The starting design was a 64-residue minibinder directed against a bacterial D-alanyl-D-alanine carboxypeptidase, and the model could not place it on that target with any confidence. All structures and binding effects described here were computed, so they may be plausible but they are not measurements.

Target sequence: SIVWVLDQIQQTAGWDRVKAIFATGNEGTLAGLYKNYNGKIFAKTGTLSNTVALSGYLFTKSGKQLIFSVMVNAHQTSAGNIRKALENFVTAVIEG

Starting binder sequence: LVVVIVVTGDGDIVARRLPPDDGDEEAIEQILKAAKPLLDPLLDGDVDNTTITVIIRDINDRLP

Structure prediction before any mutation:
Amino acid sequence: SIVWVLDQIQQTAGWDRVKAIFATGNEGTLAGLYKNYNGKIFAKTGTLSNTVALSGYLFTKSGKQLIFSVMVNAHQTSAGNIRKALENFVTAVIEG
Amino acid sequence: LVVVIVVTGDGDIVARRLPPDDGDEEAIEQILKAAKPLLDPLLDGDVDNTTITVIIRDINDRLP
């Protein structure tokens, strides 16, 4: 699974390389998103026909280090609405 | 620790921890609570055609 791949990447490359490769808050493909969470999320986005995906790494305020993958196959709503809903979900996880 | 959250075709939210562990119930509940804002805009639409898959792994609890 993609979580297993992300786990192997982190183990092989270490955090310095991961943080250089993956976008963080309000940067790159996350521009306009996660503005208060720079350094707390490092992720890649994906948008395909009827699918929005976000996968990467989270550093929670409680000190947990998490690998995550979210995939939304949504036919009835826009990719923008999905990205906003993902932002709400991911920031709640970071606050935890 | 891996937590998998699946929204079923009925609109139910199911979360499972793999492997089961008594010490993670509070973390699982927080993840479910965080999932509600993700689901609310999607649940106003056609939930039978929407699948949300969330996989979360805590790096500190890696298993072979």

Each candidate carried one or two swaps in the binder and was compared with the current lead, which at first was the starting design.

The first candidate, p.Ile59Leu, was read as making no real difference to predicted affinity. It did adopt a defined pose, in which Leu59, in a binder loop, lay against the target's Trp15, Gln65 and Ile67 and formed a backbone hydrogen bond with Gln65. These contacts brought no clear advantage, and the starting design remained the lead.

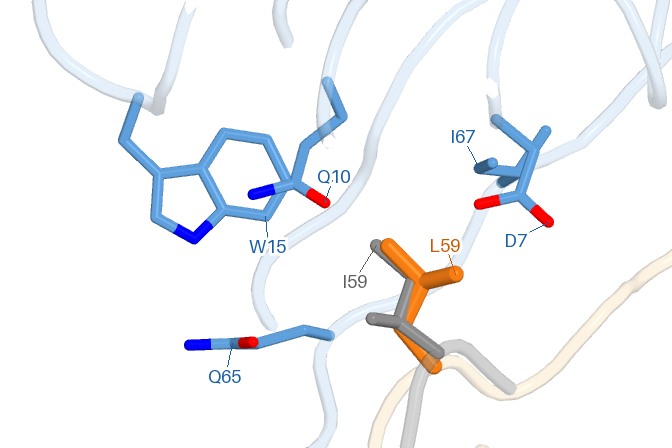
The p.Ile59Leu swap near target Trp15, Gln65 and Ile67, with the old side chain gray, the new one orange and target residues blue. In every panel, a dashed line is a polar contact in that particular model; the text counts only contacts that most of the models share.

With p.Pro41Ala, the modelled grip was neither tighter nor looser. Replacing proline can make a helix more regular, but the small alanine in the binder's first helix only grazed the target's Ala85. The swap was not kept.

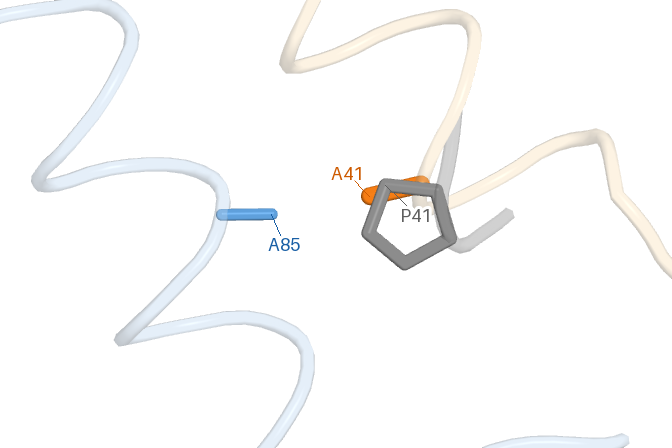
The p.Pro41Ala swap beside target Ala85.

The pair p.Arg57Tyr and p.Ile59Leu was compared with the starting design, and its predicted binding was judged better. Tyr57, on the binder's third strand, rested against the target's Val3, Asp7 and Ile67 and made a backbone hydrogen bond with Ile67, while Leu59 repeated its earlier contacts. Because leucine alone had been neutral, the gain appeared to need the tyrosine, whose ring suits a partly nonpolar surface. Tyrosine alone was not tested. This candidate became the current lead.

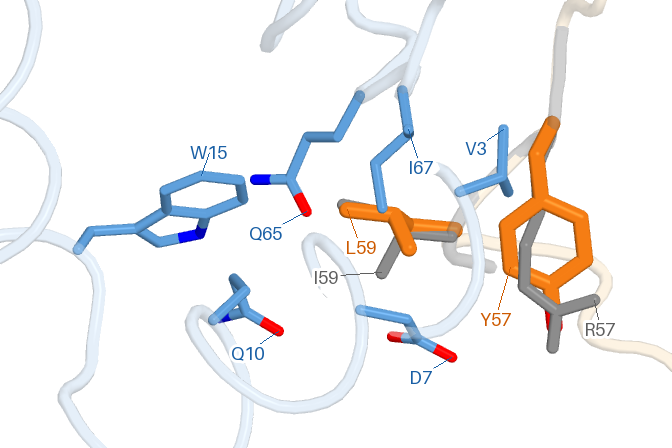
The p.Arg57Tyr and p.Ile59Leu swaps with target Val3, Asp7, Trp15, Gln65 and Ile67.

As for p.Leu38Arg with p.Ile56Gln, the candidate was predicted to bind far more loosely. In the lead, helical Leu38 had touched the target's Asn88 and Phe89, and Ile56 on the strand had touched its Leu66. The variant had no reliable pose. Putting charged or polar groups on these largely nonpolar surfaces was a likely cause, although the two swaps could not be separated. Both were discarded.

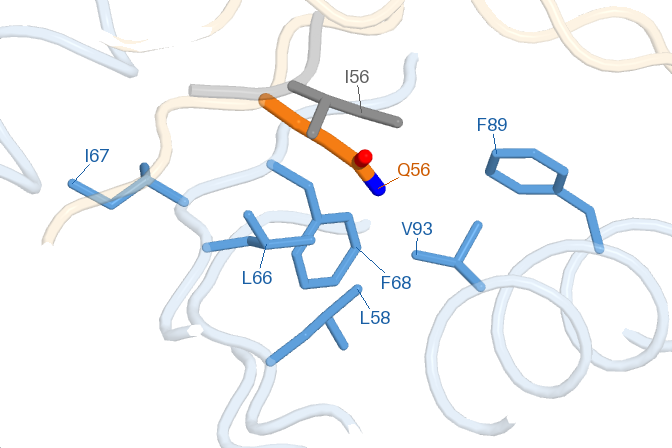
The p.Ile56Gln swap among target Leu66, Phe68, Phe89 and Val93.

Together, p.Leu59Phe and p.Arg62Tyr were predicted to impair binding severely. The binder's Arg62 had formed a salt bridge with target Asp7, a hydrogen bond with Gln10 and a contact with Gln11. Tyrosine cannot supply that positive charge, and phenylalanine may have been too bulky for the site beside target Trp15. Either change could have accounted for the loss of a defined pose, and the lead stood.

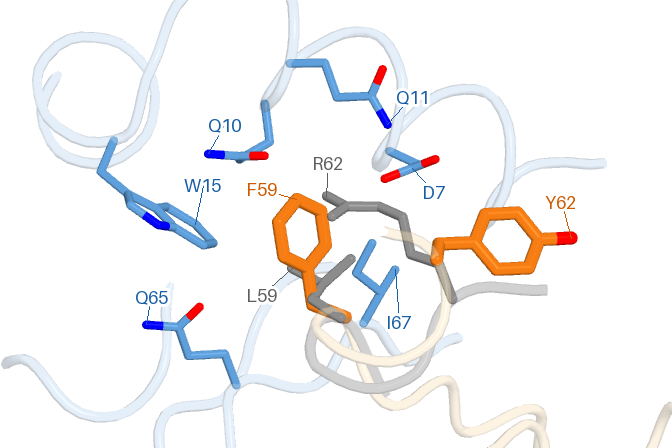
The p.Leu59Phe and p.Arg62Tyr swaps near target Asp7, Gln10, Gln11 and Trp15.

The reading for p.Val54Gln was a large loss in predicted affinity. Val54 had projected from the binder's third strand onto the target's Val70 and Phe89, whereas the glutamine variant could not be placed reliably. Valine is compact, nonpolar and well suited to strands, and a longer side chain ending in an amide probably fitted this hydrophobic site poorly. Valine stayed.

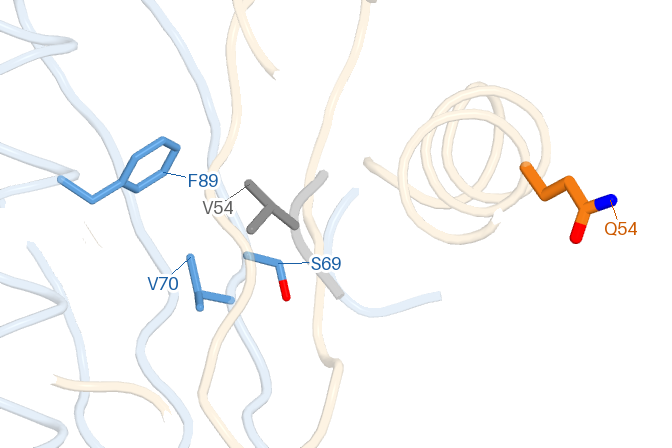
The p.Val54Gln variant laid onto the earlier design's pose, with target Ser69, Val70 and Phe89.

The p.Thr53Asp candidate had about the same computed grip as the current lead. Threonine and aspartate on this binder strand both made a backbone hydrogen bond with target Met71, an interaction that needs no particular side chain. A hydrogen bond from binder Asp46 to target Gln76 disappeared at no evident cost. The swap was not adopted.

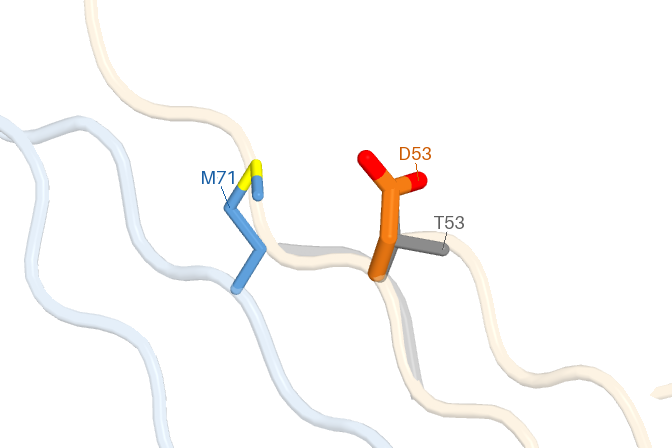
The p.Thr53Asp swap beside target Met71.

When p.Asn60Trp was set against the current lead, its predicted binding was judged far worse. Asn60, in the binder loop after the third strand, had hydrogen-bonded to the backbone of target Gln65. With tryptophan, no dependable pose remained. The large ring probably could not reproduce that bond and may have crowded the end of the paired strands, so asparagine was retained.

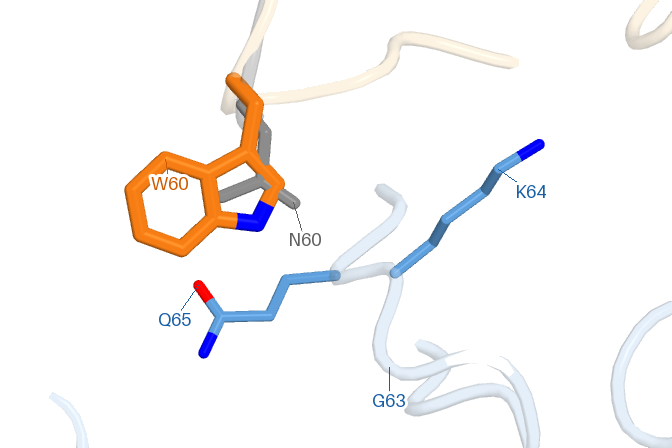
The p.Asn60Trp swap near target Gly63, Lys64 and Gln65.

In the case of p.Leu42Arg with p.Leu59Gly, the model indicated much looser binding. The binder's helical Leu42 had leaned on target Ile82 and Ala85, and Leu59 had covered Trp15, Gln65 and Ile67. One swap brought charge to a nonpolar patch and the other removed a side chain altogether. Either could explain why the pose became uncertain, and neither was kept.

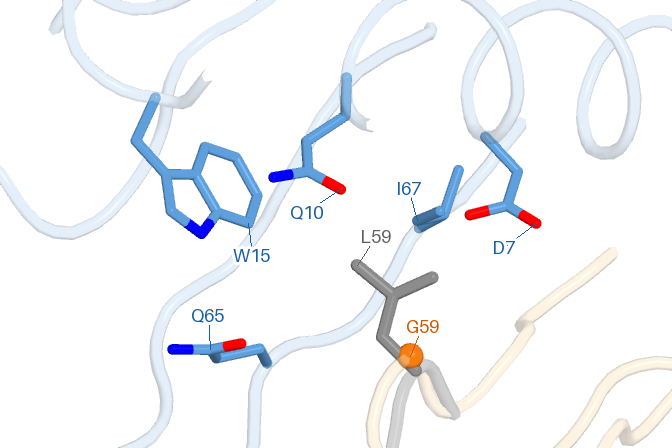
The p.Leu59Gly swap near target Trp15, Gln65 and Ile67.

On its own, p.Leu42Met was predicted to make little difference to binding. Methionine preserved the contacts with target Ile82 and Ala85 and also reached Leu86. Elsewhere, binder Leu39 lost touch with target Phe89, and binder Asp46 with target Gln76. Position 42 thus seemed to accept another flexible hydrophobic residue without net benefit, and the lead kept its leucine.

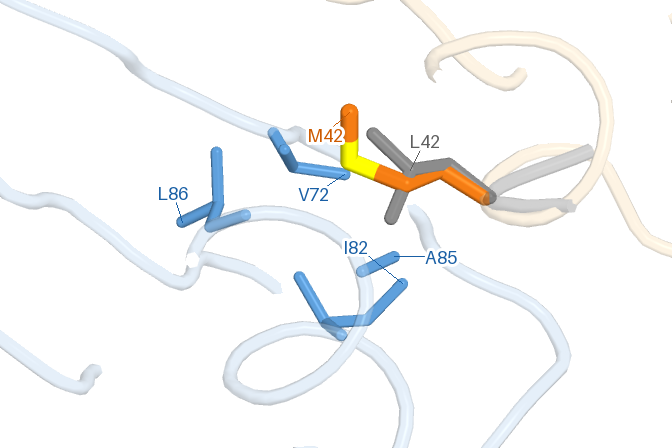
The p.Leu42Met swap with target Val72, Ile82, Ala85 and Leu86.

For p.Thr53Arg, the assessment was no real change in predicted affinity. The backbone bond with target Met71 persisted. Nearby, binder Asn49 gained a contact with target His75, and binder Thr50 exchanged a hydrogen bond to target Ala74 for simple packing. Tolerance of both charges suggested that the side chain at position 53 contributed little. The lead was unchanged.

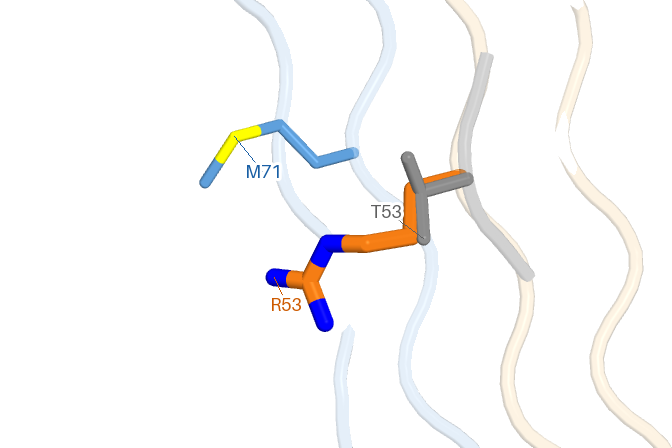
The p.Thr53Arg swap beside target Met71.

The modelled grip of the candidate carrying p.Thr51His and p.Leu59Asn was looser than the lead's. Thr51, on the binder's third strand, had made both a backbone and a side-chain hydrogen bond with target Asn73. Histidine may have disturbed these, while asparagine offered little nonpolar surface to target Trp15 and Ile67. The pose was no longer well defined, and both swaps were dropped without their separate effects being known.

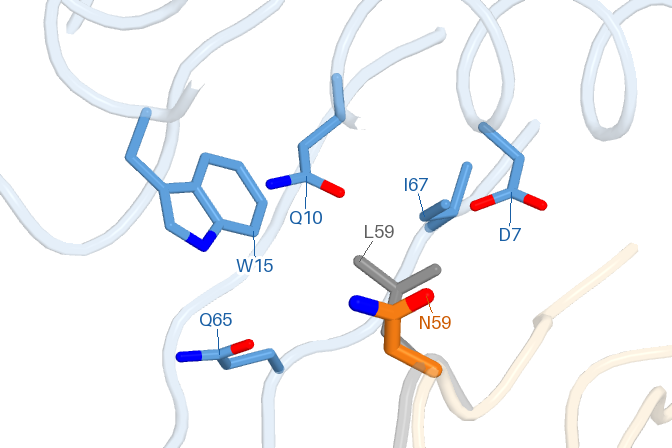
The p.Leu59Asn swap near target Trp15, Gln65 and Ile67.

Weighed against the current lead, p.Leu38Phe was judged better in predicted binding. Leucine had reached only target Asn88 and Phe89. Phenylalanine gave up Asn88 but touched Val70, Val72, Ala85, Leu86 and Phe89, apparently filling a hydrophobic groove between the target's strand and helix.

Its neighbors adjusted as well. Binder Ala34 gained target Phe89, and binder Leu42 exchanged target Ala85 for Val72, while the binder's Leu39 lost its contact with Phe89 and its Asp46 lost the hydrogen bond to Gln76. Phe38 was carried forward in the new lead.

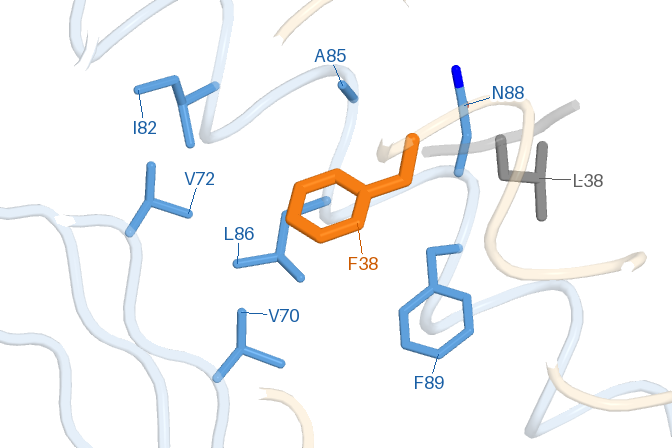
The p.Leu38Phe swap among target Val70, Val72, Ala85, Leu86 and Phe89.

With p.Ile31Val, the binder was predicted to hold the target more tightly. Isoleucine in the first helix had only brushed target Phe89, whereas valine packed against it. The smaller side chain may have let the helix settle closer, though so small a contact change left the explanation tentative. Val31 joined the current lead.

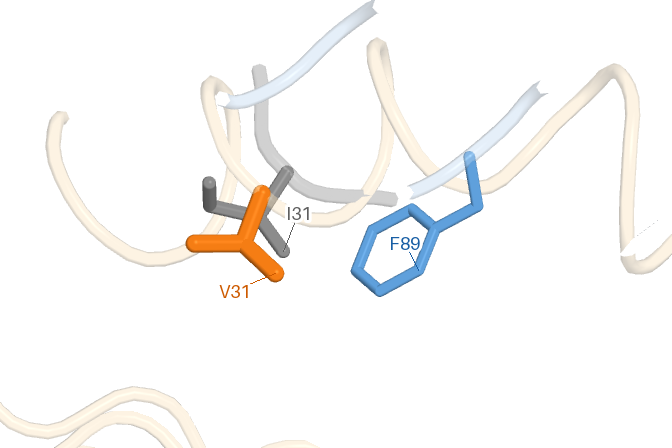
The p.Ile31Val swap beside target Phe89.

The swap p.Pro41Glu was expected to improve binding. The binder's proline had made no lasting target contact, glutamate only skimmed target Ala85 and Asn88, and a hydrogen bond from binder Thr50 to the backbone of target Ala74 was lost. The contacts therefore did not explain the gain. A more regular helix was one possibility, but alanine here had not helped the starting design, so removing proline was not sufficient in every background. Glu41 was carried forward.

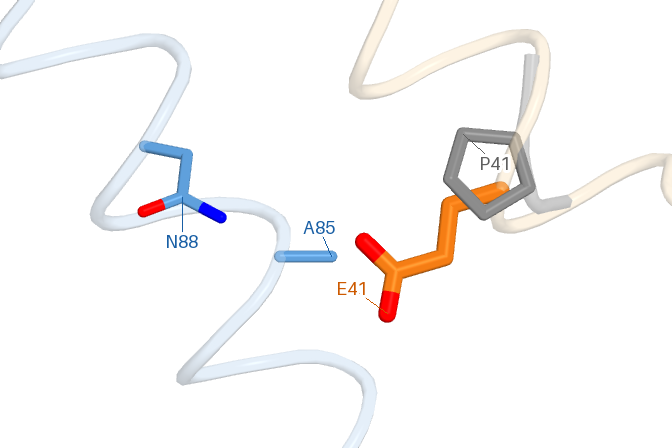
The p.Pro41Glu swap near target Ala85 and Asn88.

The verdict on p.Asn49Arg was essentially unchanged predicted affinity. Both residues in this binder loop made only glancing contact with target Asn73, so the added length and charge apparently found no useful partner. The lead kept asparagine.

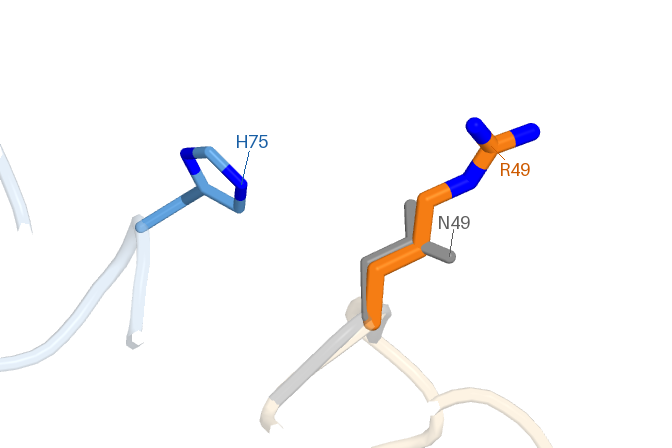
The p.Asn49Arg swap near target His75.

The computed grip of p.Ala34Gly was far looser than the lead's. The binder's Ala34 had sat against target Phe89, which glycine scarcely reached. Binder Ile56 also lost its contact with target Phe68, although binder Arg62 gained packing on target Asp7. Removing one methyl group probably both opened a gap and made the helix less stable, and the swap was rejected.

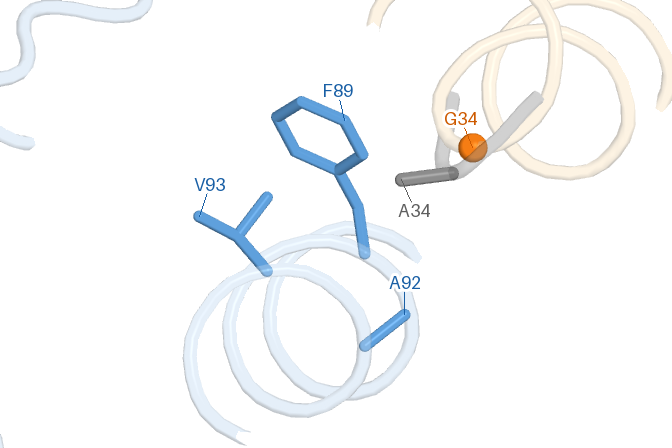
The p.Ala34Gly swap near target Phe89, Ala92 and Val93.

Compared with the current lead, p.Val54Asn was judged far worse in predicted binding. The binder's valine had packed against target Val70 and Phe89, and with asparagine there was no trustworthy pose. Asparagine is close to valine in size yet fared as poorly as glutamine, which pointed to polarity more than length as the problem. Valine was retained.

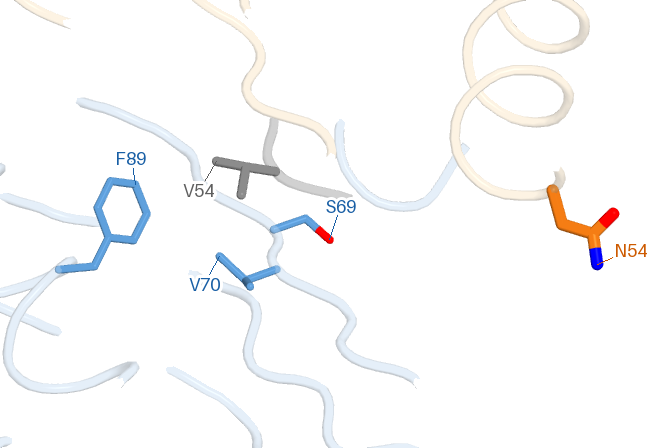
The p.Val54Asn variant laid onto the earlier design's pose, with target Ser69, Val70 and Phe89.

The best design overall combined p.Ile31Val, p.Leu38Phe, p.Pro41Glu, p.Arg57Tyr and p.Ile59Leu. It was predicted to bind far better than the starting design, and its interface was modelled with confidence.

Final binder sequence: LVVVIVVTGDGDIVARRLPPDDGDEEAIEQVLKAAKPFLDELLDGDVDNTTITVIIYDLNDRLP

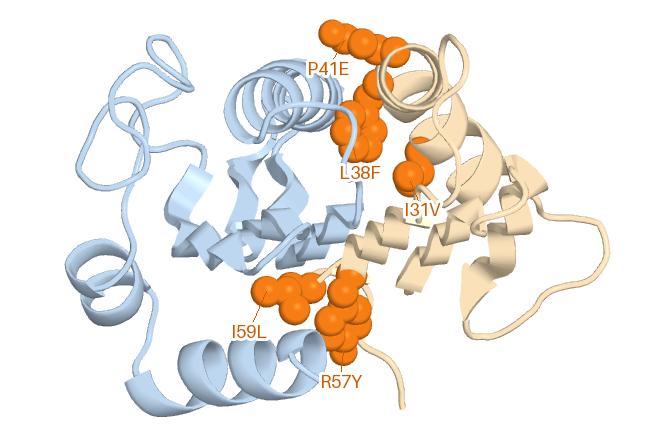
The whole final complex, with the target pale blue, the binder pale orange and the side chains that differ from the start as orange spheres.

For this target, the predictions favored a binder that paired with a target strand and covered the hydrophobic surface beside it. Binder residues 51, 53, 55, 57 and 59 made backbone hydrogen bonds with target Asn73, Met71, Ser69, Ile67 and Gln65, respectively. Nonpolar side chains accompanied this pairing, with binder Ile52 on target Val72, Val54 on Val70 and Phe89, and Ile56 on Leu66 and Phe68. From the binder's helix, the model preferred an aromatic ring at 38, alanine at 34 and leucine or methionine at 42. Valine at 31 and glutamate at 41 were also favored, although neither was a firm contact in the final model.

Toward the binder's C-terminus, the favored arrangement placed Tyr57 against target Val3, Asp7 and Ile67, and Leu59 against Trp15. It also kept polar partners, with binder Asn60 bonded to the backbone of target Gln65 and binder Arg62 paired with target Asp7. Binder positions 49 and 53 tolerated charge. The clearest things to avoid were a polar amide at 54, glycine at 34 and a bulky ring at 60. Paired swaps also cautioned, less conclusively, against charged or polar residues at 38, 42 and 56, and against replacing Thr51, Leu59 or Arg62.